The antibody covered a patch of loops, short stretches of strand and the edge of a helix on the flagellar protein FlbD from Acidobacteriota, a surface where charged and hydrophobic side chains lay close together. All the complexes described here were modeled, so every binding outcome is a prediction rather than a measurement.

Target sequence, possibly one domain of the protein: MIELTRLNGHALYINADLIKYIEAAPDTMITLVTNEKTVVRESCQQVLELAHQYKVNLLRATWPTAADALTAKFAHNIEETSR

Starting antibody Fv: VH: QVQLTESGPGLVAPSQSLSITCTVSGFSLTDSSVHWVRQPPGKGLEWLVVIDLDDDKGYNSALKSRLSISKDNSKSQVFLKMNSLQTDDTAMYYCARGHPPDYWGQGTTLTVSS VL: DIELTQSPATLSVTPGDSVSLSCRASQSVEINLHWYQQKSHESPRLLIKYASELESGIPSRFSGSGSGTDFTLSINSVETEDFGMYFCQQDYSGSDTFGGGTKLEIK

Modelled complex:
Amino acid sequence: MIELTRLNGHALYINADLIKYIEAAPDTMITLVTNEKTVVRESCQQVLELAHQYKVNLLRATWPTAADALTAKFAHNIEETSR
Amino acid sequence: QVQLTESGPGLVAPSQSLSITCTVSGFSLTDSSVHWVRQPPGKGLEWLVVIDLDDDKGYNSALKSRLSISKDNSKSQVFLKMNSLQTDDTAMYYCARGHPPDYWGQGTTLTVSS
Amino acid sequence: DIELTQSPATLSVTPGDSVSLSCRASQSVEINLHWYQQKSHESPRLLIKYASELESGIPSRFSGSGSGTDFTLSINSVETEDFGMYFCQQDYSGSDTFGGGTKLEIK
């Protein structure tokens, strides 16, 4: 989820994976894959950066701690040798 | 072509209510927000209110108790109402498209006087 | 509300000069700061959005810079059509607010 701001100042949380289009027309308008449209105070560039950072943070969260990474690596190697 | 046109009463007595209509063409109110902004004679700009495509509304906090906004998408019209008018509400009133506003109407003058 | 302070109040220049207009916010507005031109008896005209994005149809002699609290509108080689009022606007939080304006006038 990324946090954006409605024109009335209220917070809006959008699933960044459901974004179809981001346009300046003239509002920053987000069209979801459902064709629902919403307007936000952020610029198109700000929305792009938030969506990018969301993806980066999501990918980092799938990386285990050093201990978990070592455990996963050993489990993977055991699976491959048993085949 | 995008066009916004304000129409209002011109002259109103103190304590009365203002009603102004913004008629738009060249775009749909389902696709863009509309703002109201006023400018007292010889002074700067004061933002009043916004209505977006979903009828969400944002108000100037100092004026919120006196302001209301609505729209009719099928008529391409946005309606501003302001209650309890005083002489310092005398200004040019603009409607404008988008956030930030890119197209502005020509404005309509409101004079609040006895 | 976020207060915007524009300086100078008046700037007298000769066509061909390059100028900078200042807008300072009372608290951070990040990049949510926009610039308008208003000529006598006309409606405002959007010049710059989000601190530095030039609006379509605006001459490239206009540019904007800044973030946070300090913003600048620059005009390279002022032309006679550029004289008038310039306003900054923020829409970051709370009510939208405008600065008091800078008058650009012929020297």

Heavy-chain residues carry the prefix H:, light-chain residues L:, and target residues none, so L7 is a target leucine. Numbering runs sequentially along each chain and follows no antibody scheme.

At the start, the heavy chain covered R6, L7, V39 and the loop bearing P26 and D27. The light chain covered the loop from R41 to S43 and the helical residue Q46. Each new design was built from the best design so far and compared with it.

The first design, H:S33→A + H:D54→K + H:D56→Y, was expected to hurt binding badly and was dropped. H:S33 had hydrogen-bonded to D27, H:D56 had formed a salt bridge with R6, and H:D54 had grazed K37. The variant could not be placed reliably on the target. Losing the hydroxyl, losing the acid or putting one lysine beside another could each have contributed.

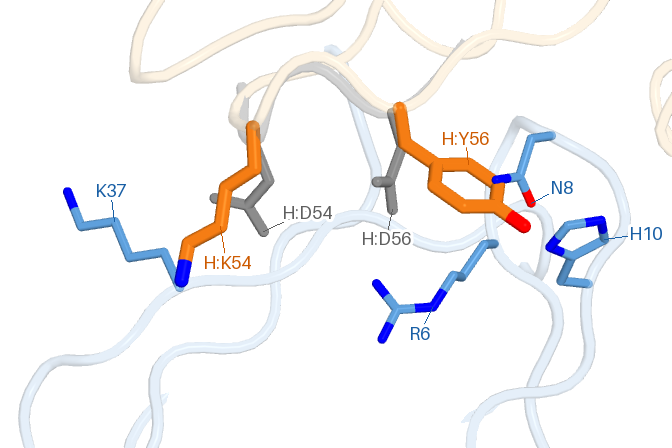
H:D56→Y and H:D54→K near R6, N8, H10 and K37, with the variant laid onto the earlier design's pose, old side chains in gray, new ones in orange and target residues in blue. Throughout, dashed lines are the polar contacts of just the one model drawn; only those that persist from model to model count as bonds in the text.

H:H99→N, in CDR-H3, was expected to help, and it was carried forward. Histidine had rested against L7 and R41 while its backbone hydrogen-bonded to D27. Asparagine kept the L7 contact and the backbone bond but no longer leaned on R41. A compact polar side chain may simply have fitted better between these target loops.

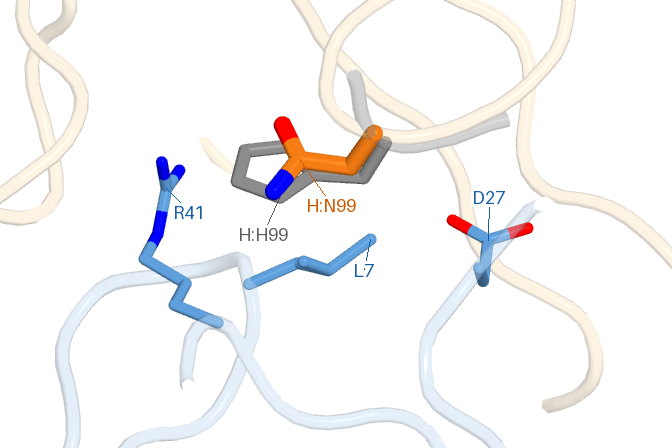
H:H99→N with L7, D27 and R41.

L:D96→M, in CDR-L3, was also expected to help and joined the best design so far. The aspartate had formed a salt bridge with R41, whereas methionine lay against that arginine. Burying a charge costs favorable interactions with water, so a flexible nonpolar side chain may have been the cheaper way to cover R41.

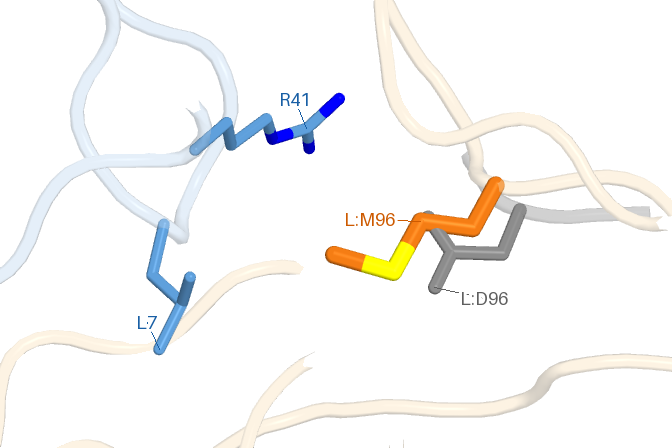
L:D96→M with L7 and R41.

With H:N99→I, the expectation was of serious harm, and asparagine stayed. No trustworthy pose emerged to show what became of the contacts with L7 and D27. Isoleucine is nonpolar and branches next to the backbone, either of which might have disturbed the loop's approach to D27.

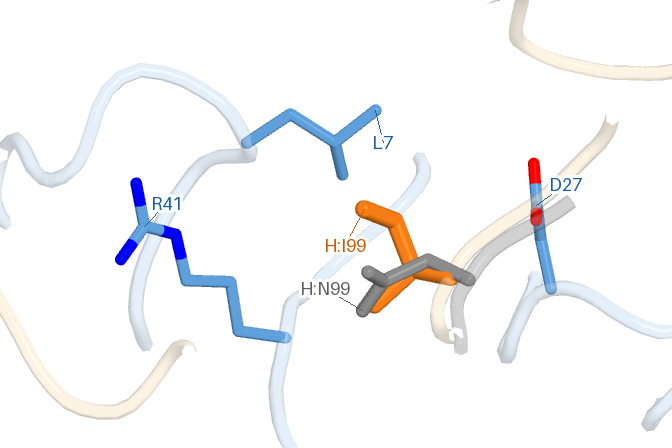
H:N99→I with L7, D27 and R41.

H:S33→N + H:D54→L + L:Y92→H was expected to hurt a great deal and was discarded. H:N33 still hydrogen-bonded to D27 and now touched L7, but its backbone bond to D27 was gone. H:L54 only skimmed K37, and L:H92 only T5 and R41, as their predecessors had, while L:D91 gained contact with R41. The lost backbone bond was a plausible cause, though the changes were not separated.

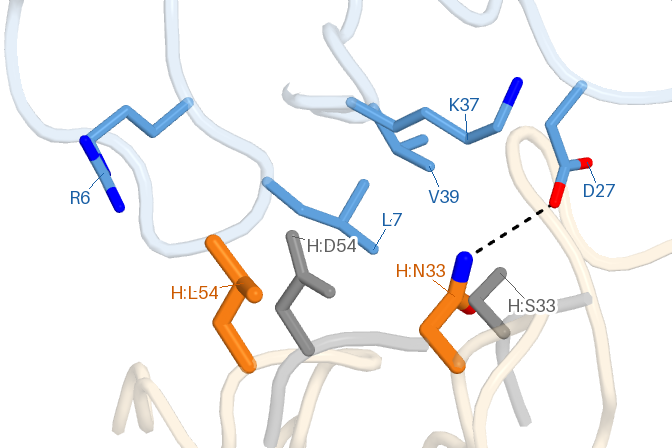
H:S33→N and H:D54→L with R6, L7, D27, K37 and V39.

H:P101→M was expected to make little difference and was not kept. Neither side chain made lasting contact with the target, so the methionine at this CDR-H3 position apparently had nothing to engage.

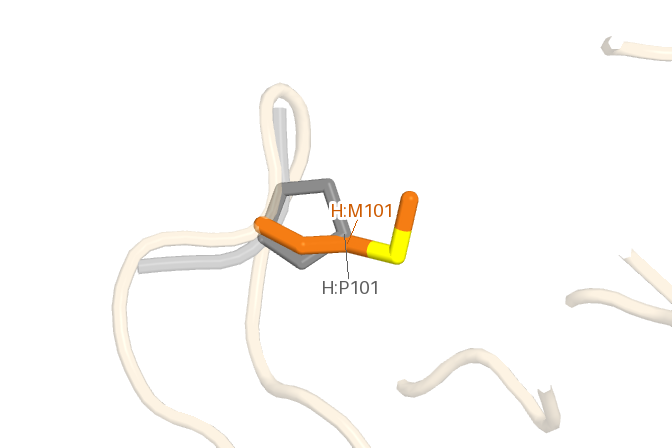
H:P101→M, with no target residue near enough to draw.

The combination H:S32→Q + L:Y50→L + L:S93→L was expected to hurt severely and was set aside. L:Y50 had hydrogen-bonded to the backbone of R41 and covered E42 and S43. H:S32 had only brushed A25, P26 and D27, and L:S93 had brushed R41. The variant's pose was too uncertain to read. Removing the aromatic ring may have mattered, but so may crowding where the serines had been.

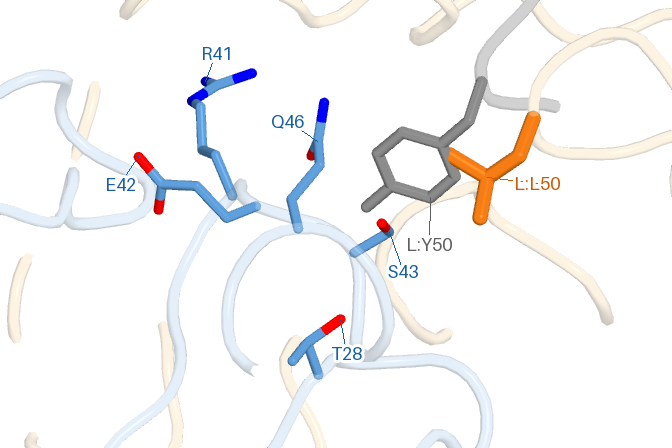
L:Y50→L with T28, R41, E42, S43 and Q46.

H:S32→A + H:L53→I + H:D54→N was expected to help, and all three changes were carried forward. H:A32 settled against P26, which serine had only brushed. H:I53 kept leucine's contact with V39 and also reached M29, while H:N54 turned a glancing contact with K37 into a hydrogen bond to its backbone. L:M96 gained contact with L7 as well. Fuller hydrophobic coverage and an amide able to donate a hydrogen bond offered likely reasons, but no single change could claim the gain.

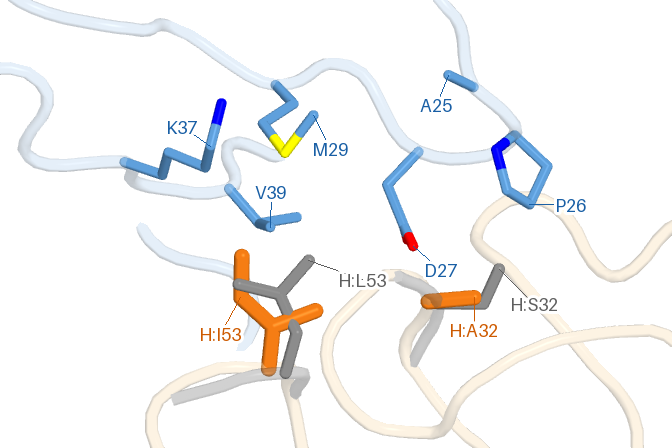
H:L53→I and H:S32→A with A25, P26, D27, M29, K37 and V39.

H:S33→I, in CDR-H1, was expected to do substantial harm, so serine remained. Isoleucine pressed against L7, D27 and V39 but lost serine's hydrogen bonding to D27. Although H:I53 gained contact with K37, H:A32 and H:R97 came away from P26, and L:M96 from L7. Together with the earlier alanine and asparagine designs, this suggested that the site needed both small size and a hydrogen-bonding group.

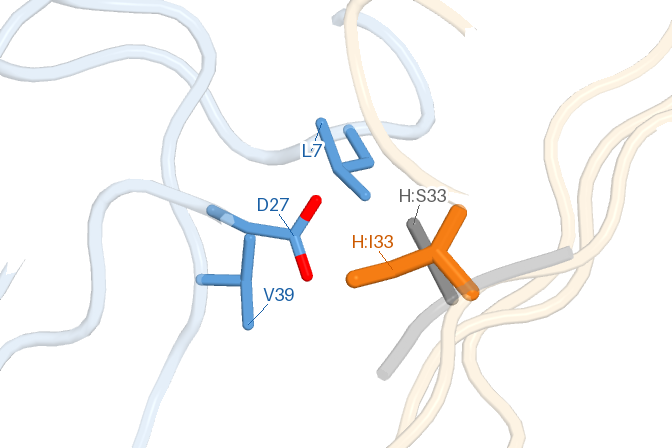
H:S33→I with L7, D27 and V39.

For L:Y50→W, in CDR-L2, no real change in binding was expected, and tyrosine was retained. Tryptophan still covered E42 and S43 but gave up the hydrogen bond to the R41 backbone. Either the aromatic surface mattered more than that bond, or the larger ring made up for its loss.

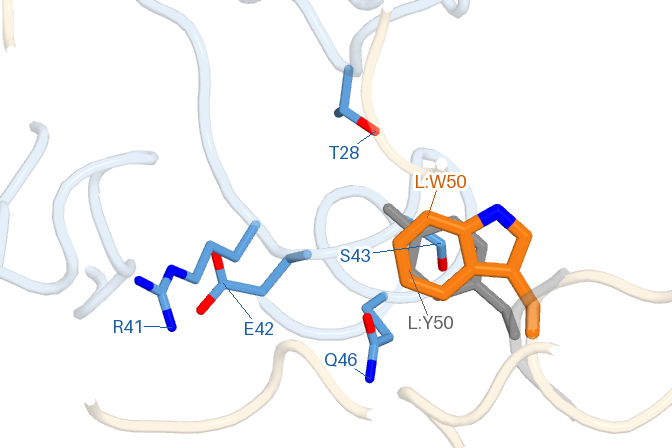
L:Y50→W with T28, R41, E42, S43 and Q46.

H:G98→K was expected to neither help nor hurt and was left out. Glycine had sat loosely by P26 and D27, and lysine lay against P26 without forming a salt bridge to D27. H:D52 gained contact with V39 and L:D91 with R41, but L:N32 lost its bond to the R41 backbone and L:M96 left L7. The gains and losses may have canceled.

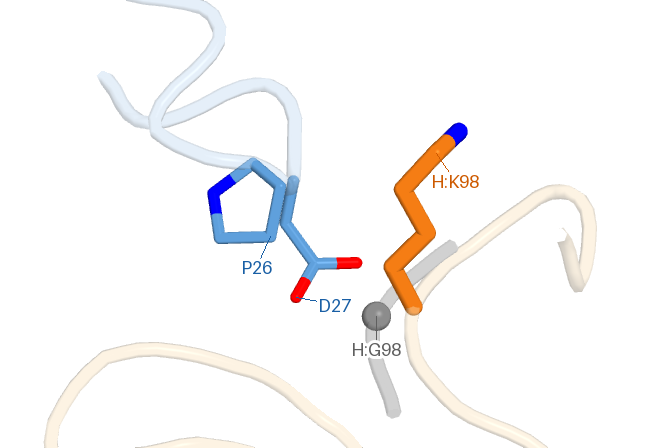
H:G98→K with P26 and D27.

The reversal H:A32→S was expected to leave binding much as it was, and alanine stayed. The contact with P26 slackened to a light touch along A25, P26 and D27. This suggested that the earlier three-change gain owed more to H:I53, H:N54 or both.

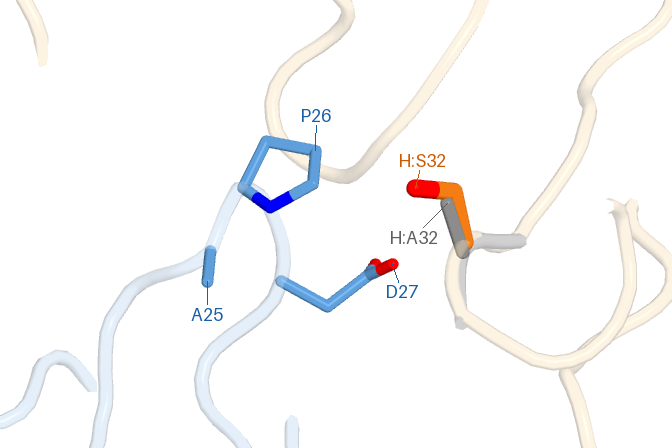
H:A32→S with A25, P26 and D27.

H:D52→E + L:N32→R + L:E53→D was expected to hurt markedly and was not adopted. H:E52 turned a faint contact near L7 and V39 into a firm one with L7, including a hydrogen bond to its backbone. L:R32 formed a salt bridge with E42 and touched Q46, but lost asparagine's hydrogen bonds to Q46 and the R41 backbone. L:D53 withdrew from S43 and Q45. Elsewhere L:D91 gained contact with R41, while H:N54 lost its bond to K37 and L:M96 left L7. The longer side chains may have won new contacts at the expense of the existing fit.

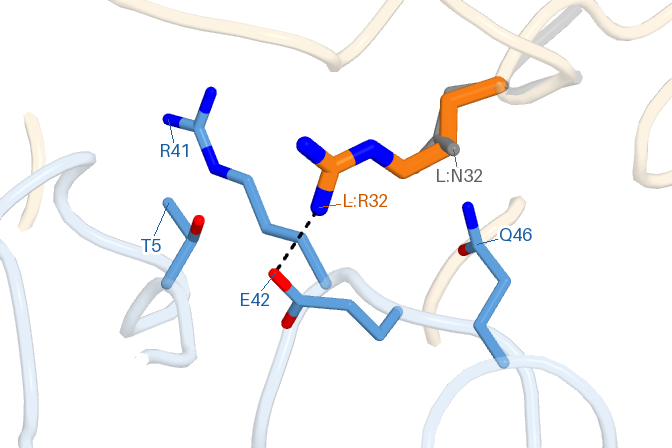
L:N32→R with T5, R41, E42 and Q46.

L:E53→H was expected to have little effect and was not kept. Glutamate had grazed S43 and Q45, and histidine grazed only Q45. The negative charge seemed dispensable at this rim of the interface.

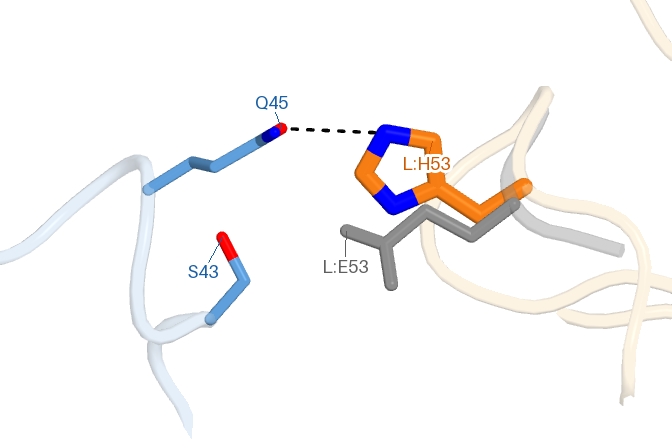
L:E53→H with S43 and Q45.

The charge reversal L:E30→R, in CDR-L1, was likewise expected to be neutral, and glutamate remained. Both side chains merely skimmed Q46, and arginine formed no salt bridge with nearby E42, which probably explained the indifference.

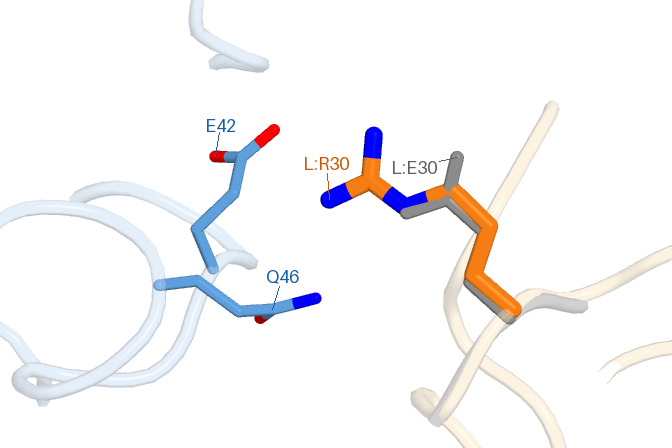
L:E30→R with E42 and Q46.

With L:Y92→F, binding was expected to stay about level, so the change was passed over. Both rings made only slight contact with T5 and R41, suggesting that the hydroxyl contributed little. L:M96 lost its contact with L7 at no evident cost.

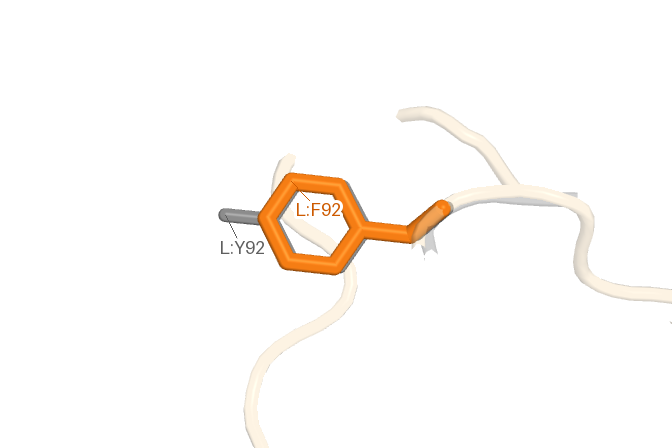
L:Y92→F, shown without target residues because none was close enough.

H:N99→Y was expected to hurt greatly and was dropped. Tyrosine kept the L7 contact and the backbone bond to D27, and it both touched and hydrogen-bonded to R41. H:D52 also gained contact with V39. However, L:M96 lost both L7 and R41, as though the ring had displaced it. Histidine, isoleucine and tyrosine had all fared worse than asparagine, consistent with a tight site suited to a small polar side chain.

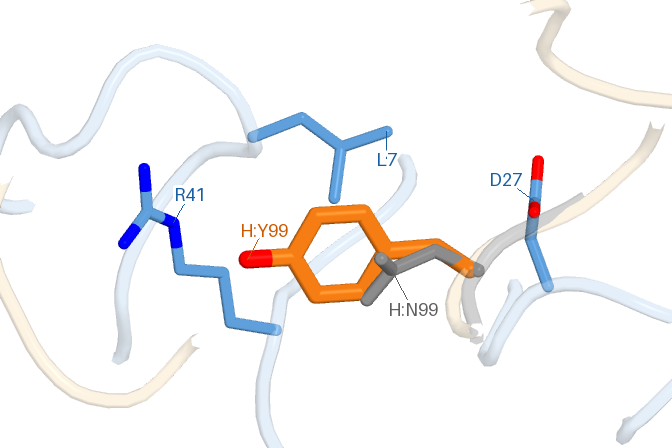
H:N99→Y with L7, D27 and R41.

H:A32→S + H:G58→A + H:N99→H was expected to hurt heavily and was discarded. H:S32 loosened on P26, H:A58 pressed against N8 where glycine had hardly reached, and H:D52 gained contact with L7. H:H99 kept asparagine's contacts with L7 and D27, but L:M96 lost R41. Because the serine had been neutral alone, suspicion fell on the histidine, already bettered once by asparagine, and on the alanine, which was never tried separately.

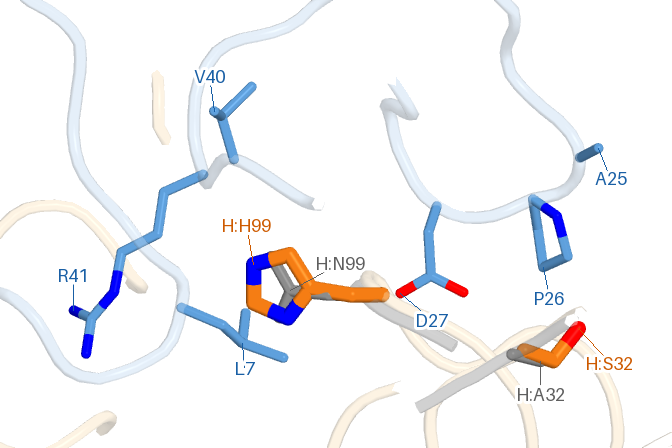
H:N99→H and H:A32→S with L7, A25, P26, D27, V40 and R41.

The best design overall carried H:S32→A + H:L53→I + H:D54→N + H:H99→N + L:D96→M. It was predicted to bind far better than the starting antibody, and its interface was modeled with confidence.

Final sequence: VH: QVQLTESGPGLVAPSQSLSITCTVSGFSLTDASVHWVRQPPGKGLEWLVVIDINDDKGYNSALKSRLSISKDNSKSQVFLKMNSLQTDDTAMYYCARGNPPDYWGQGTTLTVSS VL: DIELTQSPATLSVTPGDSVSLSCRASQSVEINLHWYQQKSHESPRLLIKYASELESGIPSRFSGSGSGTDFTLSINSVETEDFGMYFCQQDYSGSMTFGGGTKLEIK

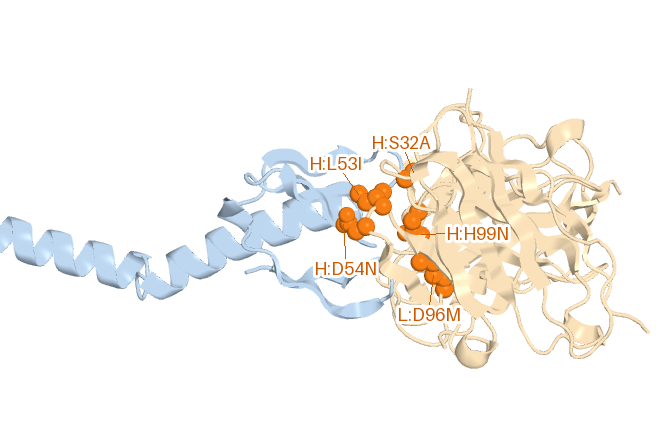
The whole final complex, with the target in pale blue, the binder in pale orange and side chains that differ from the start as orange spheres.

Taken together, the predictions favored an interface centered on L7, D27 and R41. They favored small polar residues there, with H:S33 hydrogen-bonding to D27 and H:N99 reaching it through the backbone, alongside the flexible, nonpolar L:M96 against R41 and L7. Next to this center, they favored hydrophobic H:I53 over M29 and V39 together with the H:N54 amide at the K37 backbone. Either tyrosine or tryptophan at L:50 served to cover E42 and S43.

The best design also retained H:D56 opposite R6 and L:N32 bonded to R41 and Q46, although both were replaced only in combinations, so their individual worth remained uncertain. The changes tried alone at L:30, L:53, L:92 and H:101 offered little. Above all, the predictions argued against bulky or branched side chains at H:33 and H:99, and against adding a salt bridge or extra contact at the cost of the close fit around D27 and R41.